The binder covers a patch of the target made of a helix with exposed aromatic and other nonpolar side chains, together with nearby loops and a strand that carry acidic groups. The target is a bacterial polymerase beta nucleotidyltransferase domain-containing protein, possibly just one domain of it, and the binder is a nanobody.

Target sequence: MISPDIRKTIMECAREFDVKAVWIFGSSLEDDSVAHDIDLAVEGISPELFFKFYARLFMALPKPVDLVDLSQDLPIASIIRAKGVSIYER

Starting nanobody: QVQLQESGGGVVGPGGSLRLACAFSGRTSGIRIAAWFRQTPGEERDFVAAIFTRNDATSYGDFVEGRFTITRDNAKNTVNLQMNFLKPEDTADYYCAAHVRISPSGSEKYWGQGTQVTVSS

Predicted complex (target, then binder):
Amino acid sequence: MISPDIRKTIMECAREFDVKAVWIFGSSLEDDSVAHDIDLAVEGISPELFFKFYARLFMALPKPVDLVDLSQDLPIASIIRAKGVSIYER
Amino acid sequence: QVQLQESGGGVVGPGGSLRLACAFSGRTSGIRIAAWFRQTPGEERDFVAAIFTRNDATSYGDFVEGRFTITRDNAKNTVNLQMNFLKPEDTADYYCAAHVRISPSGSEKYWGQGTQVTVSS
């Protein structure tokens, strides 16, 4: 699980961009001591705002971020919804 | 490892233009995001622009207001920031940054040393 400070920052950015939901998945579900990246997925963001949100997270967070847009019909989306943990919902 | 070197900074009058370049060397095949940030003394770094290498999608900070354009040149292995209609408020150190996938499970953020842009009134 990611640290409380990292979680708070993600939630603030998510609220600012009025996204529907954010999940953590992959290695970010493990202890923070082994995770190198912050693996996030976002739902309910327009294509125009997705890259701005990604850039804001890149700036704001202490670790590199991998952001997946669940608004796309991607094979990985079902895996993230099944195995991920929601950390923000509007 | 990836090394980033900025160039193109300088002094220009208001309304002028500058073109910054960020040259990448080393293991550049893993770069996923290239970006520009800026910083004035005593303040945090501000996001200026980013480009995603997968599809060349771009994003800009709100203060850019359409005045800057980020582009990528794969032949020269550079990312450029064209800055037009410069204002005194744009005076800052400009830093290039990259998000680089270094392994299947890991990424790193890399920063350049910065290049100064001064817009004198």

All structures and binding outcomes here come from computation, not measurement. Residues are numbered sequentially along each chain, without an antibody numbering scheme. Mutations are always in the binder, and each step is compared with the parent, the best design up to that point. The starting nanobody has no reliably predicted position on the target.

## Step 1: R32E, A98N, E108D

R32E in CDR1 comes with A98N and E108D in CDR3, and the predicted effect is negative. The mutations reverse a charge, make a small side chain polar and shorten an acid. Neither design docks convincingly, so contacts cannot explain the difference. The parent stays.

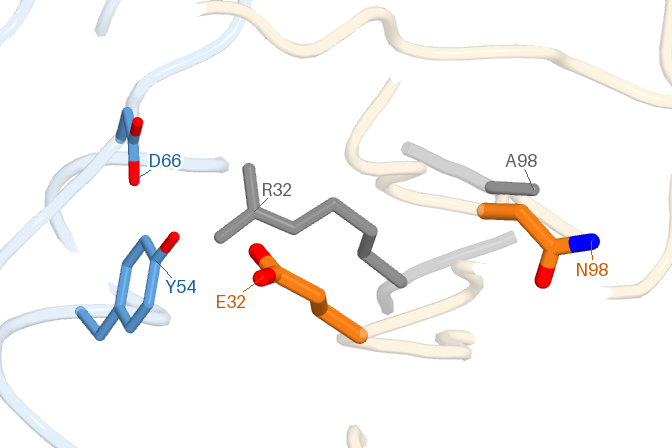
R32E and A98N near target Y54 and D66, with old side chains in gray, new ones in orange and target residues in blue. Throughout, dashed lines are the polar contacts of just the one model drawn; only those that persist from model to model count as bonds in the text.

## Step 2: R32S, A57L

Pairing R32S with A57L in CDR2 has a negative predicted effect. Serine removes a long, positively charged side chain, while leucine adds nonpolar bulk. The placement remains too uncertain to show which matters, and both are dropped.

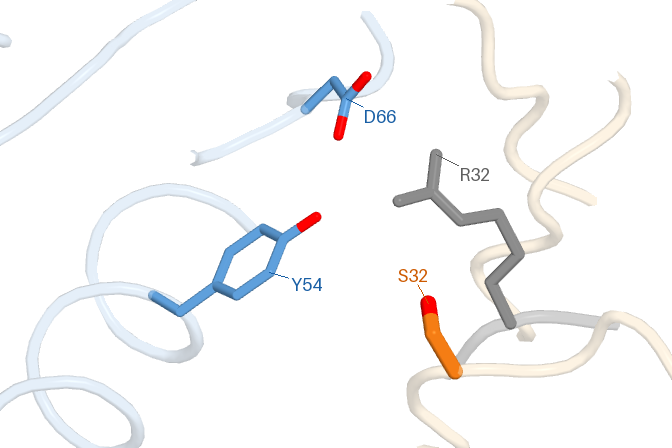
R32S, shown with target Y54 and D66.

## Step 3: S59Y, A97W

For S59Y in CDR2 and A97W in CDR3, the prediction is negative. Large aromatic rings can bury a lot of surface, but these two produce no trustworthy binding mode, and neither is kept.

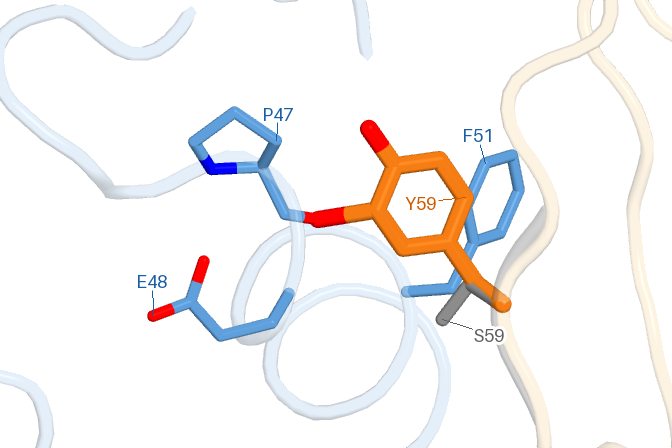
S59Y near target P47, E48 and F51, with the old binder laid onto the new pose.

## Step 4: N55H, S105N, S107K

N55H in CDR2, with S105N and S107K in CDR3, comes out negative in the prediction. All three side chains grow, and lysine adds a positive charge. There is still no dependable interface to interpret, so the starting design continues as the parent.

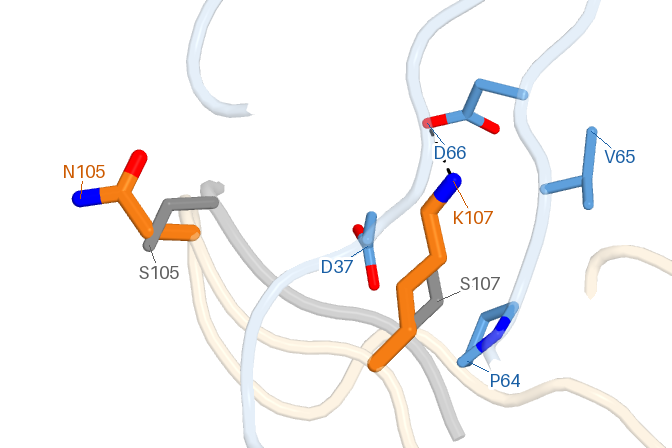
S107K and S105N, with target D37, P64, V65 and D66.

## Step 5: I33F, A57M, K109R

The predicted effect of I33F, A57M and K109R, one in each CDR, is neutral. Two nonpolar side chains get larger and one positive group replaces another, without settling the binder on the target. The mutations are not carried forward.

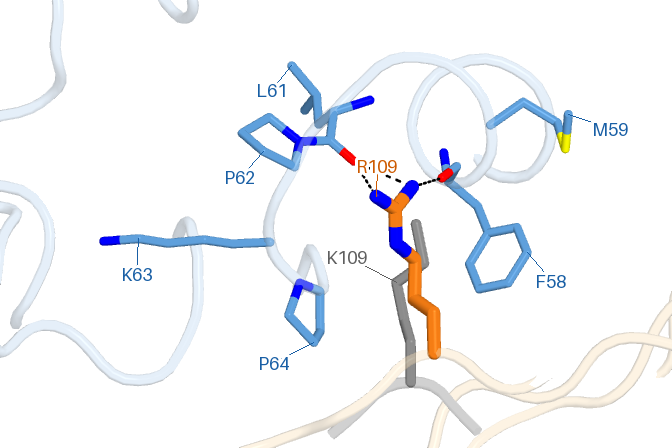
K109R beside target F58, M59, L61, P62, K63 and P64.

## Step 6: R32L, N55D, E108R

Together, R32L, N55D and E108R have a negative predicted effect. CDR1 loses a positive charge, CDR2 gains an acid and a CDR3 acid turns basic. This redistribution leaves the docking unresolved and the parent unchanged.

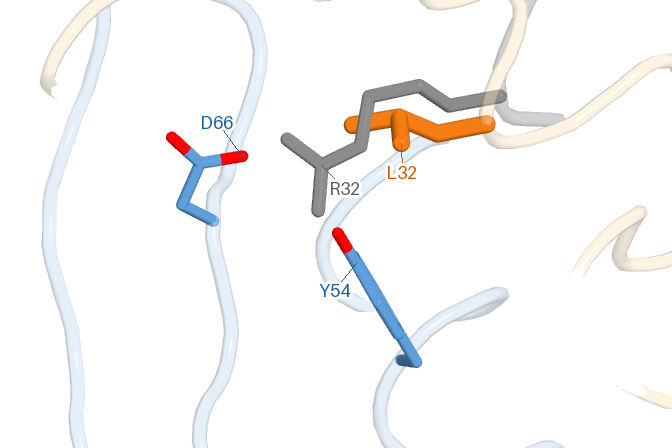
R32L, shown with target Y54 and D66.

## Step 7: F52R, S59N, K109S

With F52R, S59N and K109S, the predicted effect is negative. CDR2 trades an aromatic ring for a charge and a hydroxyl for an amide, while CDR3 loses a lysine. No reliable contacts exist to compare, and the set is discarded.

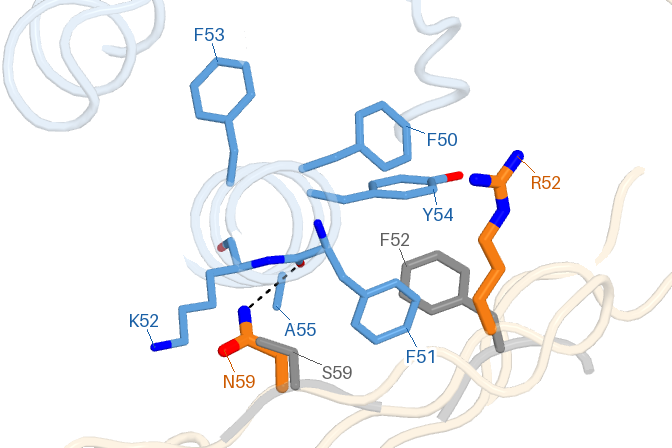
F52R and S59N, with target F50, F51, K52, F53, Y54 and A55.

## Step 8: R32K, N55Q

R32K and N55Q have a positive predicted effect and give a new parent. For the first time, the binder takes a well-defined position. Its K32 forms salt bridges with target D37 and D66, and its Q55 rests against target F51 on the helix.

Both mutations are conservative. Lysine keeps the charge of arginine in a more compact end group, which may fit more easily between the two acids. Glutamine is one methylene longer than asparagine, which may help it reach the ring. Since they arrive together, neither can take the credit alone.

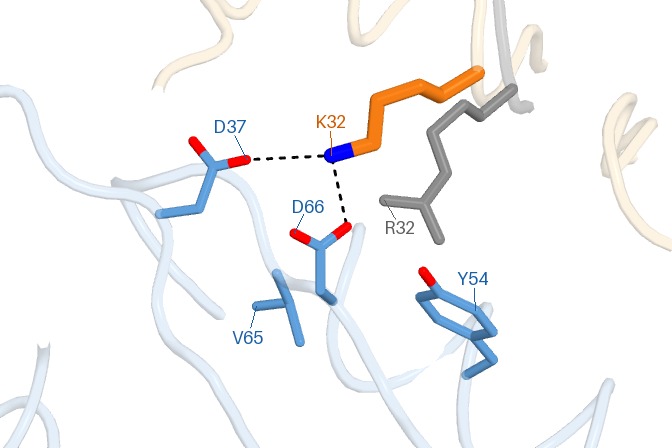
R32K among target D37, Y54, V65 and D66.

## Step 9: R54N, A57M

The CDR2 pair R54N and A57M has a strongly negative predicted effect. In the parent, binder R54 only grazes target D66, while binder A57 sits against target F51. After the mutations, the binder can no longer be placed reliably. Methionine may be too large for the space that alanine fills, although the lost charge could also contribute. Both are rejected.

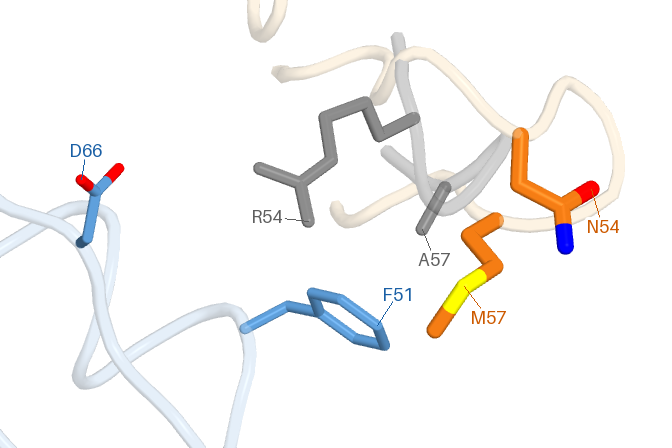
A57M and R54N, with target F51 and D66.

## Step 10: F52I, A98G, S107D

The prediction for F52I, A98G and S107D is strongly negative, and the defined binding mode disappears. In the parent, binder F52 lies across target F51, Y54 and A55, and binder A98 just brushes target F58. Binder S107 hydrogen bonds to target D37 through both backbone and side chain, and leans on target P64.

An aspartate at 107 would put one acid beside another, and isoleucine lacks the flat ring of phenylalanine. Either could plausibly disrupt the interface, as could a glycine that loosens CDR3. The parent stays.

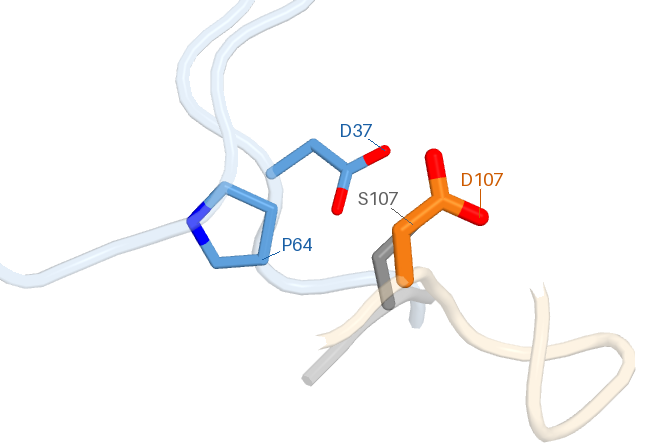
S107D beside target D37 and P64.

## Step 11: T53V, H99S

T53V and H99S give a positive predicted effect, and both are carried forward. Binder position 53 has no consistent target contact as threonine or valine. At binder position 99, histidine packs against target F58 and P64, whereas serine hardly reaches them.

Meanwhile, binder K109 gains packing against target P64. One reading is that removing the imidazole ring lets the lysine settle closer, so a residue in contact may still be in a neighbour's way. An indirect contribution from valine remains possible.

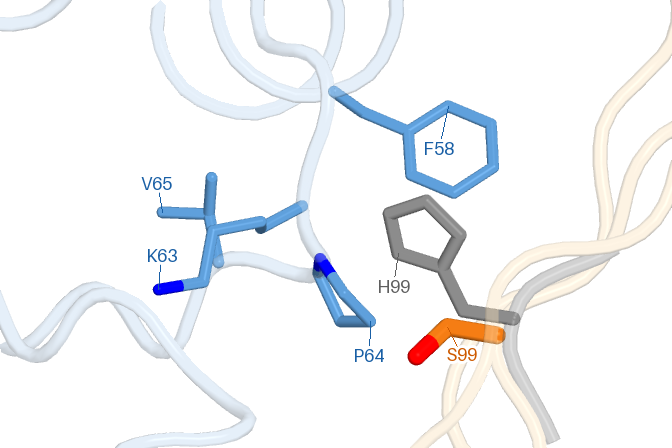
H99S, with target F58, K63, P64 and V65.

## Step 12: K32R, F52M, R54Y

Combining K32R, F52M and R54Y has a strongly negative predicted effect. The parent's K32 bridges target D37 and D66, its F52 covers target F51, Y54 and A55, and its R54 lightly touches target D66. The variant has no credible docking and is dropped. Altering the charged anchor and the aromatic packing at once may be too disruptive, but the three effects cannot be separated.

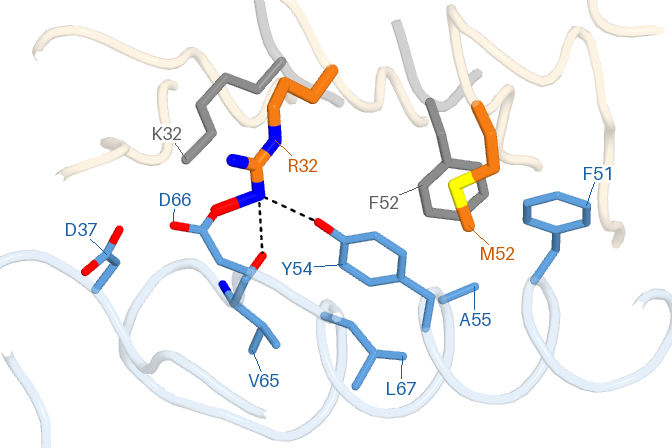
F52M and K32R, with target D37, F51, Y54, A55, V65, D66 and L67.

## Step 13: I33N, A97S, S105L

I33N, A97S and S105L leave the prediction essentially unchanged. Binder I33 contacts target Y54 and F58, and asparagine keeps only the latter. Serine at 97 meets target F58 as alanine does. Leucine at 105 just reaches target H36, where serine has no steady contact, and binder S99 gains packing on target P64. Small losses and gains may cancel, and the parent is retained.

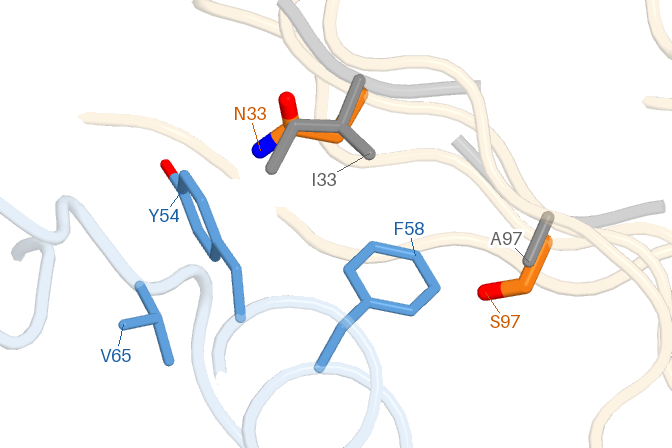
I33N and A97S near target Y54, F58 and V65.

## Step 14: Q55E, S107V

The predicted effect of Q55E with S107V is negative, so neither is kept. Glutamate still lies against target F51, though it brings a charge next to a nonpolar ring. Valine preserves the contact with target P64 but loses the hydrogen bonds to target D37, and binder K32 also loses its salt bridge to that acid. This suggests that the serine helps hold the aspartate where the lysine can reach it, although Q55E may share the blame.

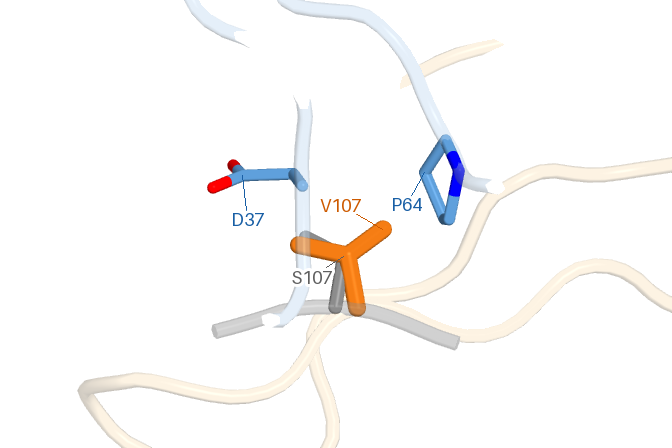
S107V beside target D37 and P64.

## Step 15: T58I, S105T, G106S

For T58I, S105T and G106S, the predicted effect is positive, and the variant becomes the parent. Binder position 58 has no lasting target contact before or after. Threonine at 105 now skims target H36 and D37, and serine at 106 adds a light touch on H36 to the one glycine makes on D37.

These marginal contacts hardly explain the gain. Replacing glycine may stiffen CDR3 in a useful shape, but that mutation is not tested alone.

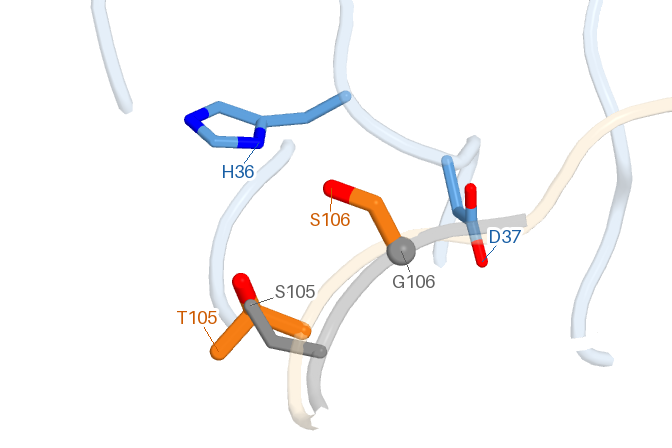
G106S and S105T next to target H36 and D37.

## Step 16: R54V, D56N, T105R

R54V, D56N and T105R have a positive predicted effect, and all three are kept. Binder R54 has no steady target contact in this parent, nor does D56, and their replacements make none either. Arginine at 105 adds target A35 to the glancing contacts with H36 and D37.

The contacts say little here, so the reason may be electrostatic. The binder loses an acid and effectively moves a positive charge from CDR2 to CDR3, near target D37.

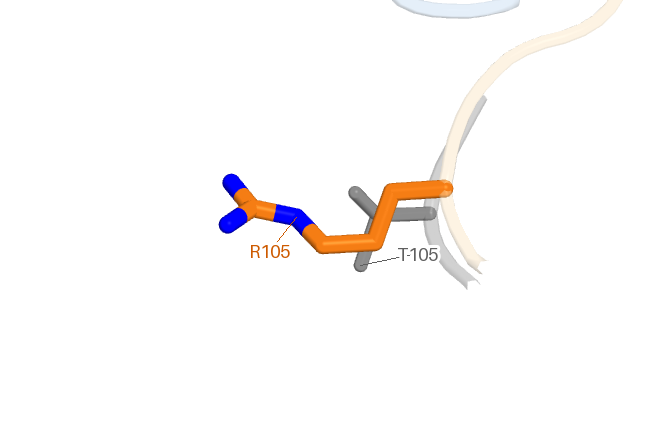
T105R, with no target residue close enough to be drawn.

## Step 17: K32R, F52Y, K109T

With K32R, F52Y and K109T, the predicted effect is strongly negative. Arginine at 32 keeps the salt bridges to target D37 and D66 and adds a hydrogen bond to the backbone of target V65. Binder R101 also pairs with both acids, and binder R105 gains a backbone-to-backbone hydrogen bond with target D37.

The losses lie along the helix and the loop after it. Tyrosine at 52 hydrogen bonds to the backbone of target F51 and still packs against F51 and Y54, but gives up target A55. Binder K109 hydrogen bonds to the backbone of target F58 and L61 and lies against F58 and P64, whereas the shorter threonine only brushes those last two. Binder R45 also leaves target M59. The new polar contacts apparently cannot make up for the poorer fit, and the parent stays.

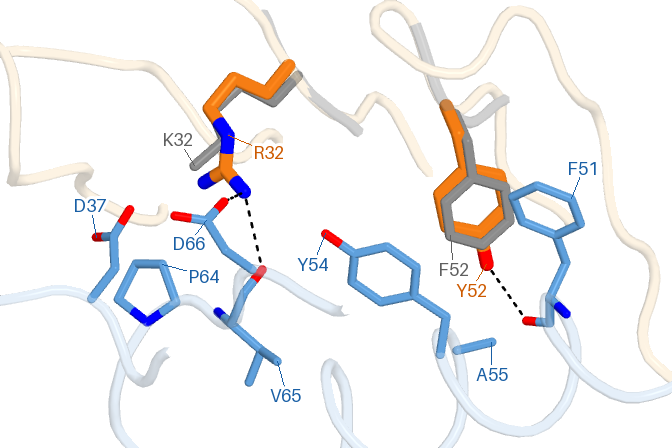
K32R and F52Y, with target D37, F51, Y54, A55, P64, V65 and D66.

## Step 18: F52I, S59T, R105Y

F52I, S59T and R105Y come out strongly negative in the prediction and are rejected. Isoleucine at 52 holds target F51 and Y54 but misses A55. Threonine at 59 keeps the contact with target F51, while tyrosine at 105 removes a charge and grazes only target H36.

Elsewhere, binder Y60 gains a backbone hydrogen bond to target K52, but binder R45, K109 and W111 lose their packing on target M59, P64 and F58, respectively. Such scattered losses suggest that the whole binder shifts, perhaps because a branched side chain sits on the helix differently from a ring.

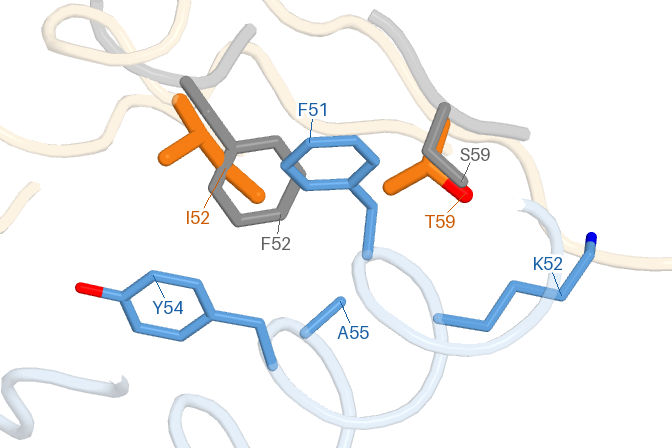
F52I and S59T, with target F51, K52, Y54 and A55.

## Step 19: A98F, S106V

The predicted effect of A98F and S106V is neutral. Despite its size, phenylalanine at 98 touches target F58 as faintly as alanine does. Valine at 106 keeps slight contact with target A35 and D37 but not H36, and binder K109 loses its packing on target P64. The added bulk seems to buy nothing, and the parent stands.

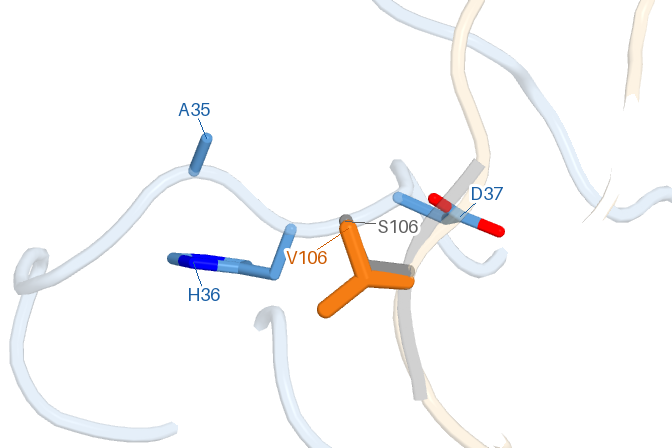
S106V beside target A35, H36 and D37.

## The resulting design and what the target wants

The best design is the one from step 16, predicted to be far better than the start. It carries R32K, T53V, R54V, N55Q, D56N, T58I, H99S, S105R and G106S, and its interface is modelled with confidence.

Final nanobody: QVQLQESGGGVVGPGGSLRLACAFSGRTSGIKIAAWFRQTPGEERDFVAAIFVVQNAISYGDFVEGRFTITRDNAKNTVNLQMNFLKPEDTADYYCAASVRISPRSSEKYWGQGTQVTVSS

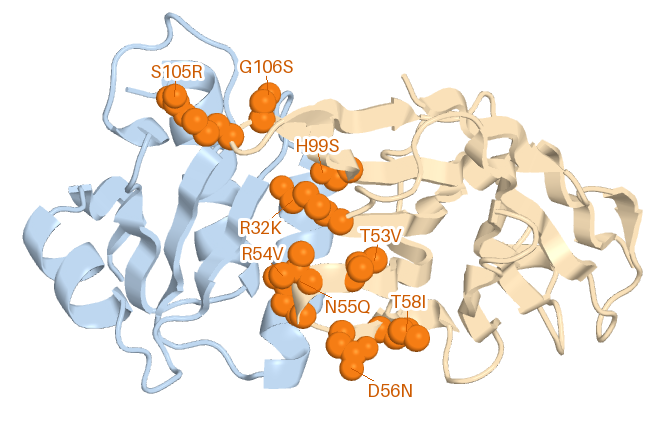
The whole final complex, with the target in pale blue, the binder in pale orange and side chains that differ from the start as orange spheres.

The predictions favor close, largely nonpolar coverage of the target helix. Binder F52 spans target F51, Y54 and A55, while binder Q55, A57 and S59 gather around target F51. Target F58 is enclosed by binder I33, F37, A97, S99, K109 and W111. The framework contributes further, with binder F37 and R45 on target M59, binder F47 on target A55, and a salt bridge from binder D62 to target K52.

At the acidic patch, they favor a lysine at binder position 32 to pair with target D37 and D66, and a serine at 107 to hydrogen bond to D37. A long lysine at 109 reaches the target backbone at the end of the helix, possibly helped by a small residue at 99. Binder positions 105 and 106 lie at the rim and accept more variety.

The things to avoid are replacing binder F52, returning to arginine at 32, shortening K109, enlarging A57, and putting an acid or a nonpolar side chain at 107. Each of these is tested only alongside other mutations, so they are inferences. The most consistent is to keep phenylalanine at 52, since every step that replaces it has a negative predicted effect.